Engineer: The binder covers a mostly helical face of an N-acetyltransferase domain-containing protein from Acidobacteriota, along with both ends of that protein's chain.

Target: MNLRIEPLTRIHNRKAFSCSDETVDQFLRQKAMQDQELDLSRTMVLTNTAHDPTGIIGYHTLAITQIPQEQIPNDRPKIKRGIPVILLGQLGIDSEYQGMGYGERMLTDAQSRVCDIAAKVGVRAMILDARTERLASWYESHGFIRLAGSMRMVKRIETIKLEFL

Starting binder: MSKEERLMKGLLAYFKTRNKKRVKKLKSGDEEEIKKLAKMLIEVYQMTEEQFKKFVKLLKKNGVIDKEVKEKLKKIYEEYKKENQ

Structure prediction before any mutation:
């Protein structure tokens, strides 16, 4: 077994990827390469190069965006400009590999990369929109805080740094 | 700090502060949960023997596992080594 987390390229078999969420499947199959080529996001894939170097075990997609400060709970000092954040736009694990810890591995990788980005440019939080209540609970177990009345979840950069640095 | 060390810290923070249900199962000696943890560290995180021993020691130091579970994890790693030599 030789697991790698590497940039998505045309050698990766996106068509064969299937998780339990059709939106996540279709993003990888139809949008991920296009968005990456347009510099709208970056997609990282988990592969086992000792078995099938083209097979995608899991993936995540990161992008930069801005949010109103009000979406970051208890954020100080008061800032009236849009707040720079990293969006975890997609996270998916192939059904054959679910329940084995690969989701945690990809989410830890994503947060580690946010630390690298935050060292070079201003990033105040990491955000995502949970697709189900079950996933929202899973993200809460990783320190994300859910916004009231919303599926949007936020983890402050200071929390990520405390956990990873 | 190396990328491996950063990932290990993030994983420790997850067990130490966030995953109380899984920690409870580990502390009760749940054999399936212990096997799942070992498999995750070995196969998903691809920890070397030194990294595995260090991480398991950190889990015990931080109250995530007790001595009995630590020894079970170490035995599982030794069995993995034999099967993959």

Analyst: All structures and outcomes here are computed predictions, and real binding may differ. Substitutions are always in the binder, and the residues they contact are the target's.

Engineer: In the binder's first helix, Lys3 has no steady partner, while Arg18 rests on the target's Ser141 and Gly143 and forms a salt bridge with Glu163. Is binding better after K3Y and R18Y, or not?

Analyst: Better, the prediction says. Tyr3 hydrogen-bonds to Arg105 and Asp109. Tyr18 lies against the stretch from Ser141 to Gly143 and hydrogen-bonds to Glu163. Tyrosine offers both a broad ring and a hydroxyl, and either substitution could be responsible. This candidate becomes the parent sequence.

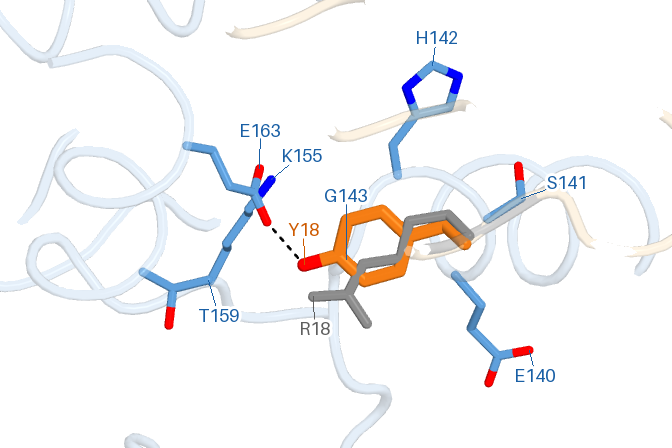
R18Y near the target's Ser141, His142 and Glu163, with the old side chain gray, the new one orange and target residues blue. These views use one predicted model apiece and draw its polar contacts as dashes; the discussion ignores those that don't recur across predictions.

Engineer: Binder Arg6, also in the first helix, hydrogen-bonds to Ser112, pairs with Asp116 and leans on Phe164 and Leu165. Loop residue Gln46 touches the target's Asn2 and hydrogen-bonds to the backbone of its Met1 and Leu3. In which direction do Y3D, R6N and Q46V push binding?

Analyst: Sharply downward in the model, and the binder shifts. Asn6 hardly reaches its neighbors, Val46 keeps only packing on Leu3, and Asp3 puts negative charge near Asp116. Lost bonds and repulsion probably both contribute.

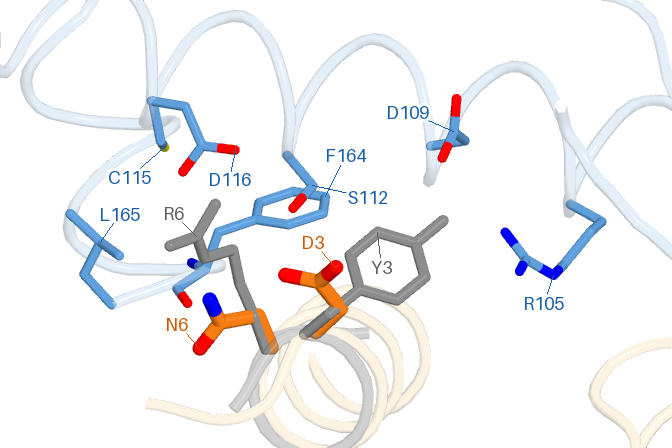
R6N and Y3D near the target's Asp109, Ser112 and Asp116.

Engineer: Glu43, in the binder's second helix, only grazes the target's Met1 and Leu3. Could E43R, with R6Q and Y18T, cost the binder some of its grip?

Analyst: Yes, the predicted grip loosens greatly. Arg43 stays marginal, and Thr18 touches Ser141 and His142 but loses Glu163. Gln6 still hydrogen-bonds to Ser112, but has no charge to pair with Asp116, a plausible part of the loss.

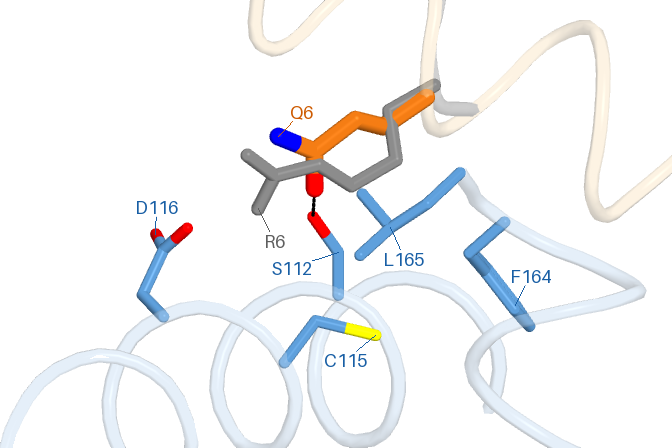
R6Q beside the target's Ser112, Asp116 and Leu165.

Engineer: Binder Tyr14, in the first helix, sits against Glu104, Ser141 and His142. Briefly: Y3M plus Y14Q, and binding?

Analyst: Essentially no predicted effect. Met3 loses the bonds to Arg105 and Asp109, and Gln14 keeps only His142. The contacts don't explain why this costs so little, but neither tyrosine appears essential. The parent sequence stays.

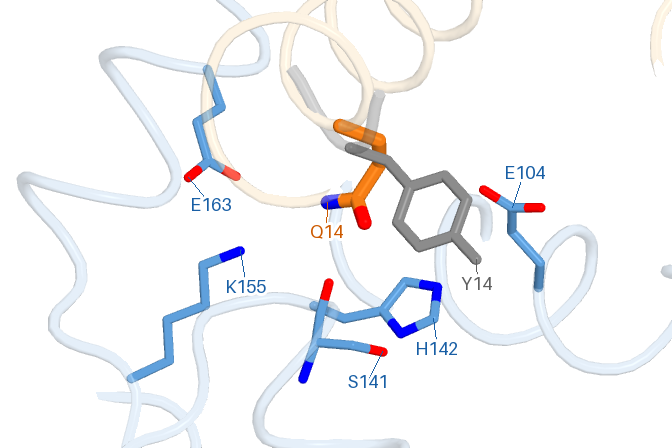
Y14Q near the target's Glu104, Ser141 and His142.

Engineer: Binder Leu7 rests on Thr108. Tyr45, in the second helix, hydrogen-bonds to that threonine and lies against Arg105. Is binding better after L7K and Y45E?

Analyst: No, it's predicted to be far worse, with no reliable placement of the binder. Replacing a hydrophobic side chain and an aromatic ring with charges may spoil the packing around Thr108.

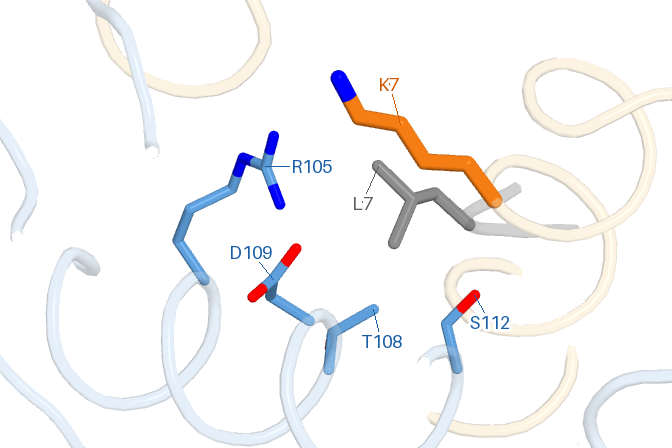
L7K near the target's Arg105 and Thr108.

Engineer: Gly10, in the binder's first helix, just brushes Glu163 and Phe164. Which way do G10M and Y45Q push binding?

Analyst: Steeply downward, as modelled. Met10 reaches Thr108, Gln111, Ser112 and Phe164, but Gln45 scarcely meets Arg105. Meanwhile binder Arg6 loses Leu165, and Tyr14 loses Glu104. The missing ring may be the cause, or methionine may crowd the interface.

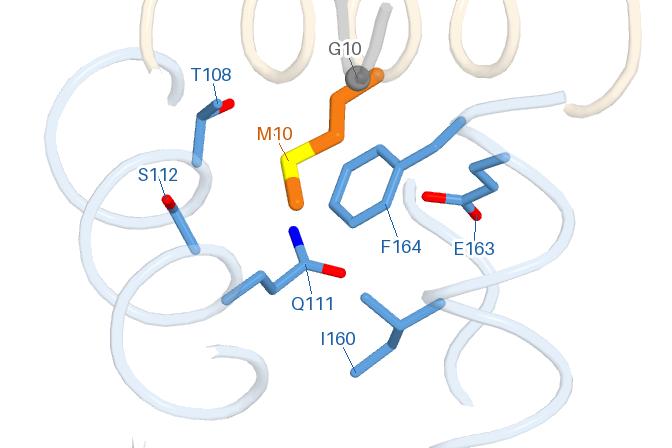
G10M among the target's Thr108, Gln111, Ser112 and Phe164.

Engineer: Binder Lys9 lies on Phe164 and Leu165, hydrogen-bonding to the latter's backbone. Could K9I with Y45N weaken the grip?

Analyst: Yes, the predicted grip is far looser, and the binder's position becomes uncertain. Isoleucine's side chain cannot make lysine's hydrogen bond, and asparagine is a small stand-in for tyrosine. Either could matter.

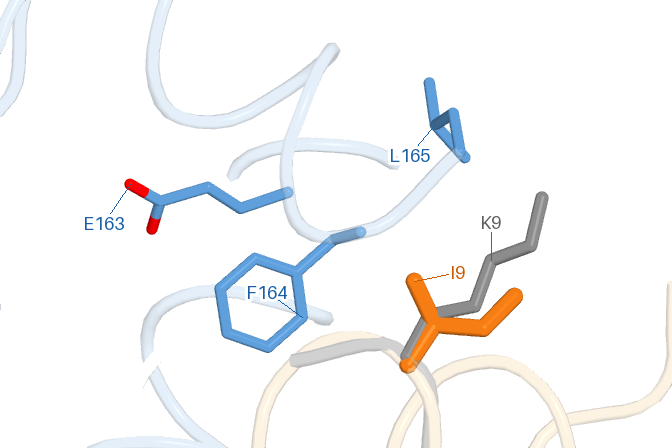
K9I beside the target's Glu163, Phe164 and Leu165.

Engineer: Briefly: R6V, Y45I and Q46M, at the positions touching Asp116, Arg105 and Leu3 respectively, and binding?

Analyst: They severely impair predicted binding, leaving no dependable arrangement. Hydrophobic side chains presumably cannot replace the polar bonds these positions supplied.

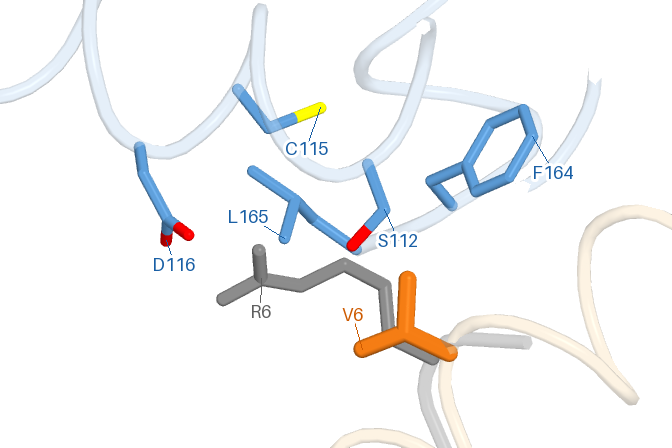
R6V overlaid on the parent's pose, near the target's Ser112, Asp116 and Phe164.

Engineer: Met40, in the binder's second helix, has only a glancing contact with Gly101. Tyr14 and Tyr18 both meet Ser141 and His142. Is binding better after Y14H, Y18G and M40K, or not?

Analyst: Better, yes, by the prediction. Lys40 forms a salt bridge with Glu104. His14 hydrogen-bonds to Glu104 and the Ser141 backbone, and binder Tyr45 now bonds to Glu104 too. Gly18 gives up nearly all contact, so surrounding that acidic residue with partners seems the likeliest gain, though no single substitution is isolated. This is the new parent sequence.

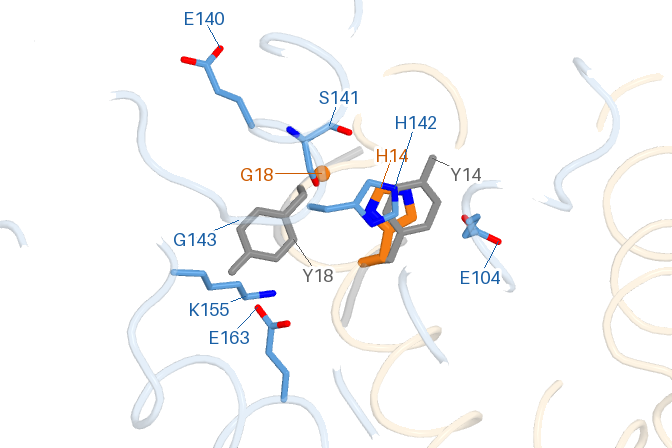
Y18G and Y14H near the target's Glu104, Ser141 and His142.

Engineer: Binder Val44, in the second helix, nestles against Tyr102 and Arg105, and Lys9 still holds the Leu165 backbone. In which direction do K9V and V44D push binding?

Analyst: Far downward in the prediction, with no trustworthy placement. Valine cannot supply lysine's bond, and aspartate probably suits a snug packing site poorly, even with Arg105 nearby.

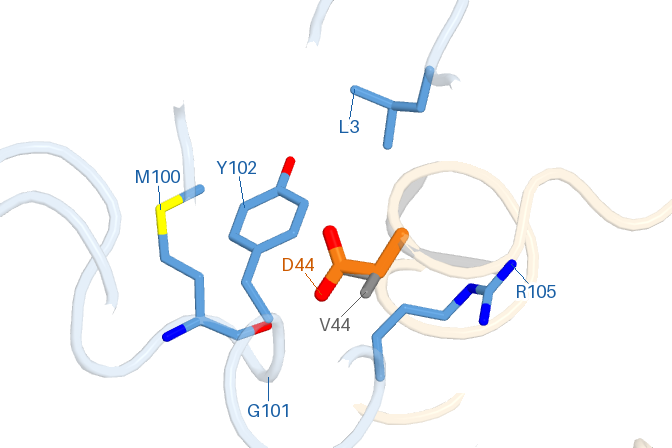
V44D overlaid on the parent's pose, beside the target's Tyr102 and Arg105.

Engineer: Binder Arg6 still pairs with Asp116, and Tyr45 spans Glu104 and Arg105. Could R6L with Y45Q cost some grip?

Analyst: Yes, much of the expected grip goes, and the model cannot place the binder reliably. Leucine offers bulk without charge, and glutamine polarity without a ring, so each probably does only part of the old job.

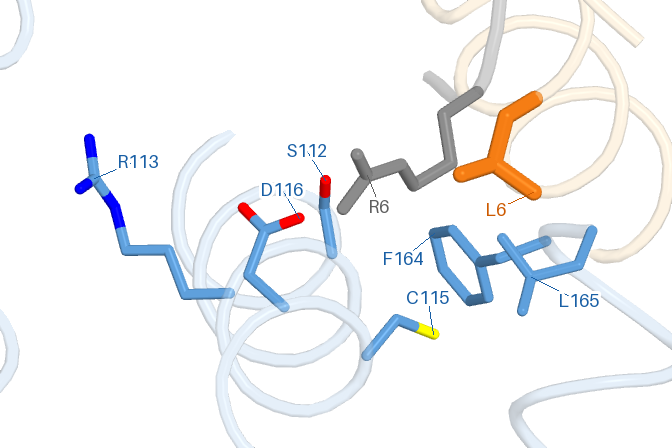
R6L overlaid on the parent's pose, near the target's Ser112, Asp116 and Phe164.

Engineer: Briefly: R6E facing Asp116, plus V44A against Tyr102 and Arg105, and binding?

Analyst: They impair it heavily in the prediction, and how the binder sits is unclear. Glutamate would likely repel Asp116, while alanine would fill less space than valine.

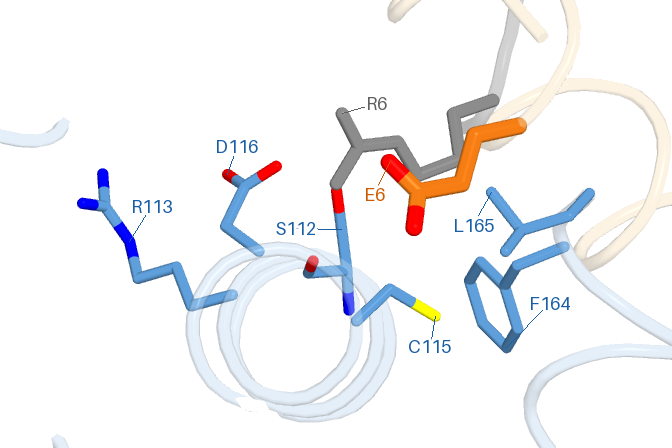
R6E overlaid on the parent's pose, near the target's Ser112, Arg113 and Asp116.

Engineer: Binder Leu7 still touches Thr108, and Lys9 meets Phe164 and Leu165. Is binding better after L7I and K9R?

Analyst: Yes, it's predicted to be better. Ile7 and Arg9 keep the same partners, so the contacts don't explain the gain. Both preserve the old chemistry and may simply fit more closely. They carry forward into the parent sequence.

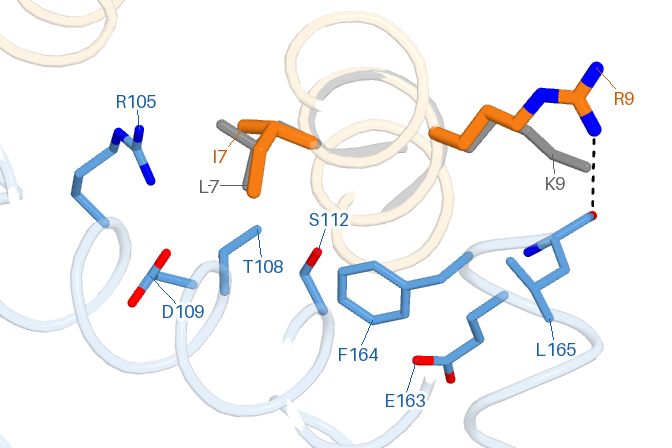
K9R and L7I near the target's Thr108, Phe164 and Leu165.

Engineer: In the binder's first helix, Leu11 rests on Glu104, Arg22 has no steady partner, and Arg6 holds Ser112 and Asp116. Which way do R6M, L11N and R22H push binding?

Analyst: Strongly downward, as computed, with no convincing placement. Methionine is long but cannot form arginine's salt bridge, and asparagine may weaken the packing at position 11.

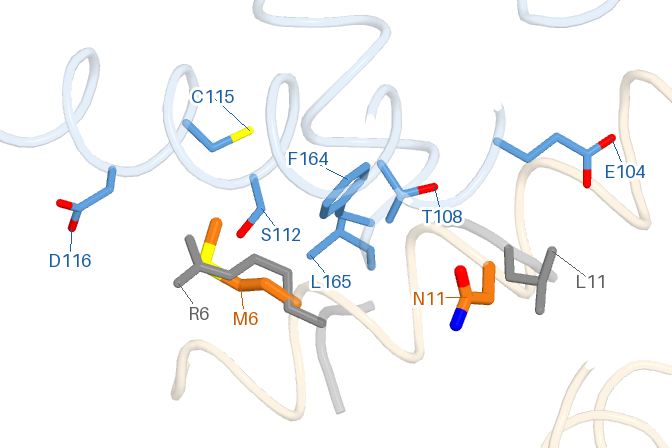
R6M and L11N near the target's Glu104, Ser112 and Asp116.

Engineer: Binder Tyr3 bonds to Arg105 and Asp109, Gly18 skims Ser141, and Gln46 touches Asn2 and bonds to the Leu3 backbone. Could Y3A, G18R and Q46D cost some grip?

Analyst: Yes, the predicted grip loosens. Arg18 regains its salt bridge with Glu163 and Asp46 keeps the Leu3 bond, but Ala3 loses tyrosine's partners. Elsewhere in the binder, Arg6 loses its Asp116 bridge, Leu11 its Glu104 contact and His14 its Ser141 bond. Those losses may outweigh the gains.

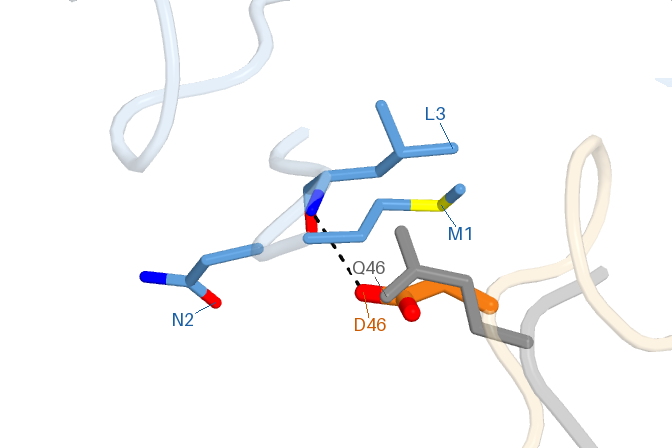
Q46D beside the target's Met1, Asn2 and Leu3.

Engineer: Which design is best overall?

Analyst: The one carrying K3Y, L7I, K9R, Y14H, R18G and M40K. It is predicted to bind far better than the start, with a confidently modelled interface.

Final binder: MSYEERIMRGLLAHFKTGNKKRVKKLKSGDEEEIKKLAKKLIEVYQMTEEQFKKFVKLLKKNGVIDKEVKEKLKKIYEEYKKENQ

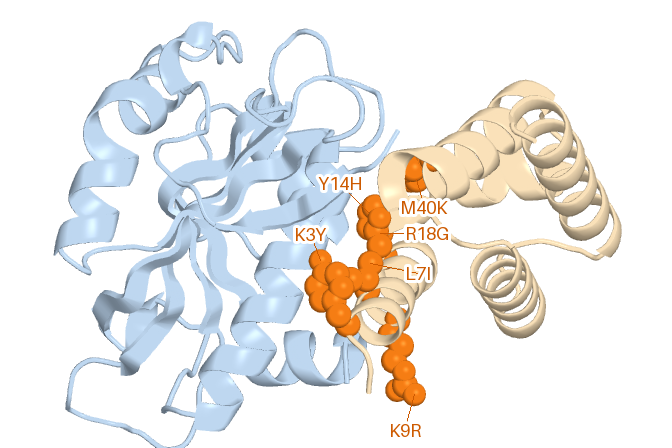
The final complex, with the target pale blue, the binder pale orange and side chains that differ from the start as orange spheres.

Engineer: What does this target want from a binder?

Analyst: The predictions favor binder Arg6 against Ser112 and Asp116, Tyr45 against Glu104 and Arg105, and Val44 against Tyr102. Every candidate replacing one of these fares far worse, though always alongside other substitutions.

They also favor a hydrophobic residue at binder position 7 against Thr108, a long basic one at 9 reaching the target's C-terminus, and His14 and Lys40 as partners for Glu104. Tyr3 and Gln46 add hydrogen bonds, although Tyr3 appears replaceable, and position 18 can do without a side chain.

The predictions argue against putting acidic residues near Asp116, removing the positive charge at binder positions 6 or 9, and trading the packing at 7, 44 or 45 for smaller or charged side chains.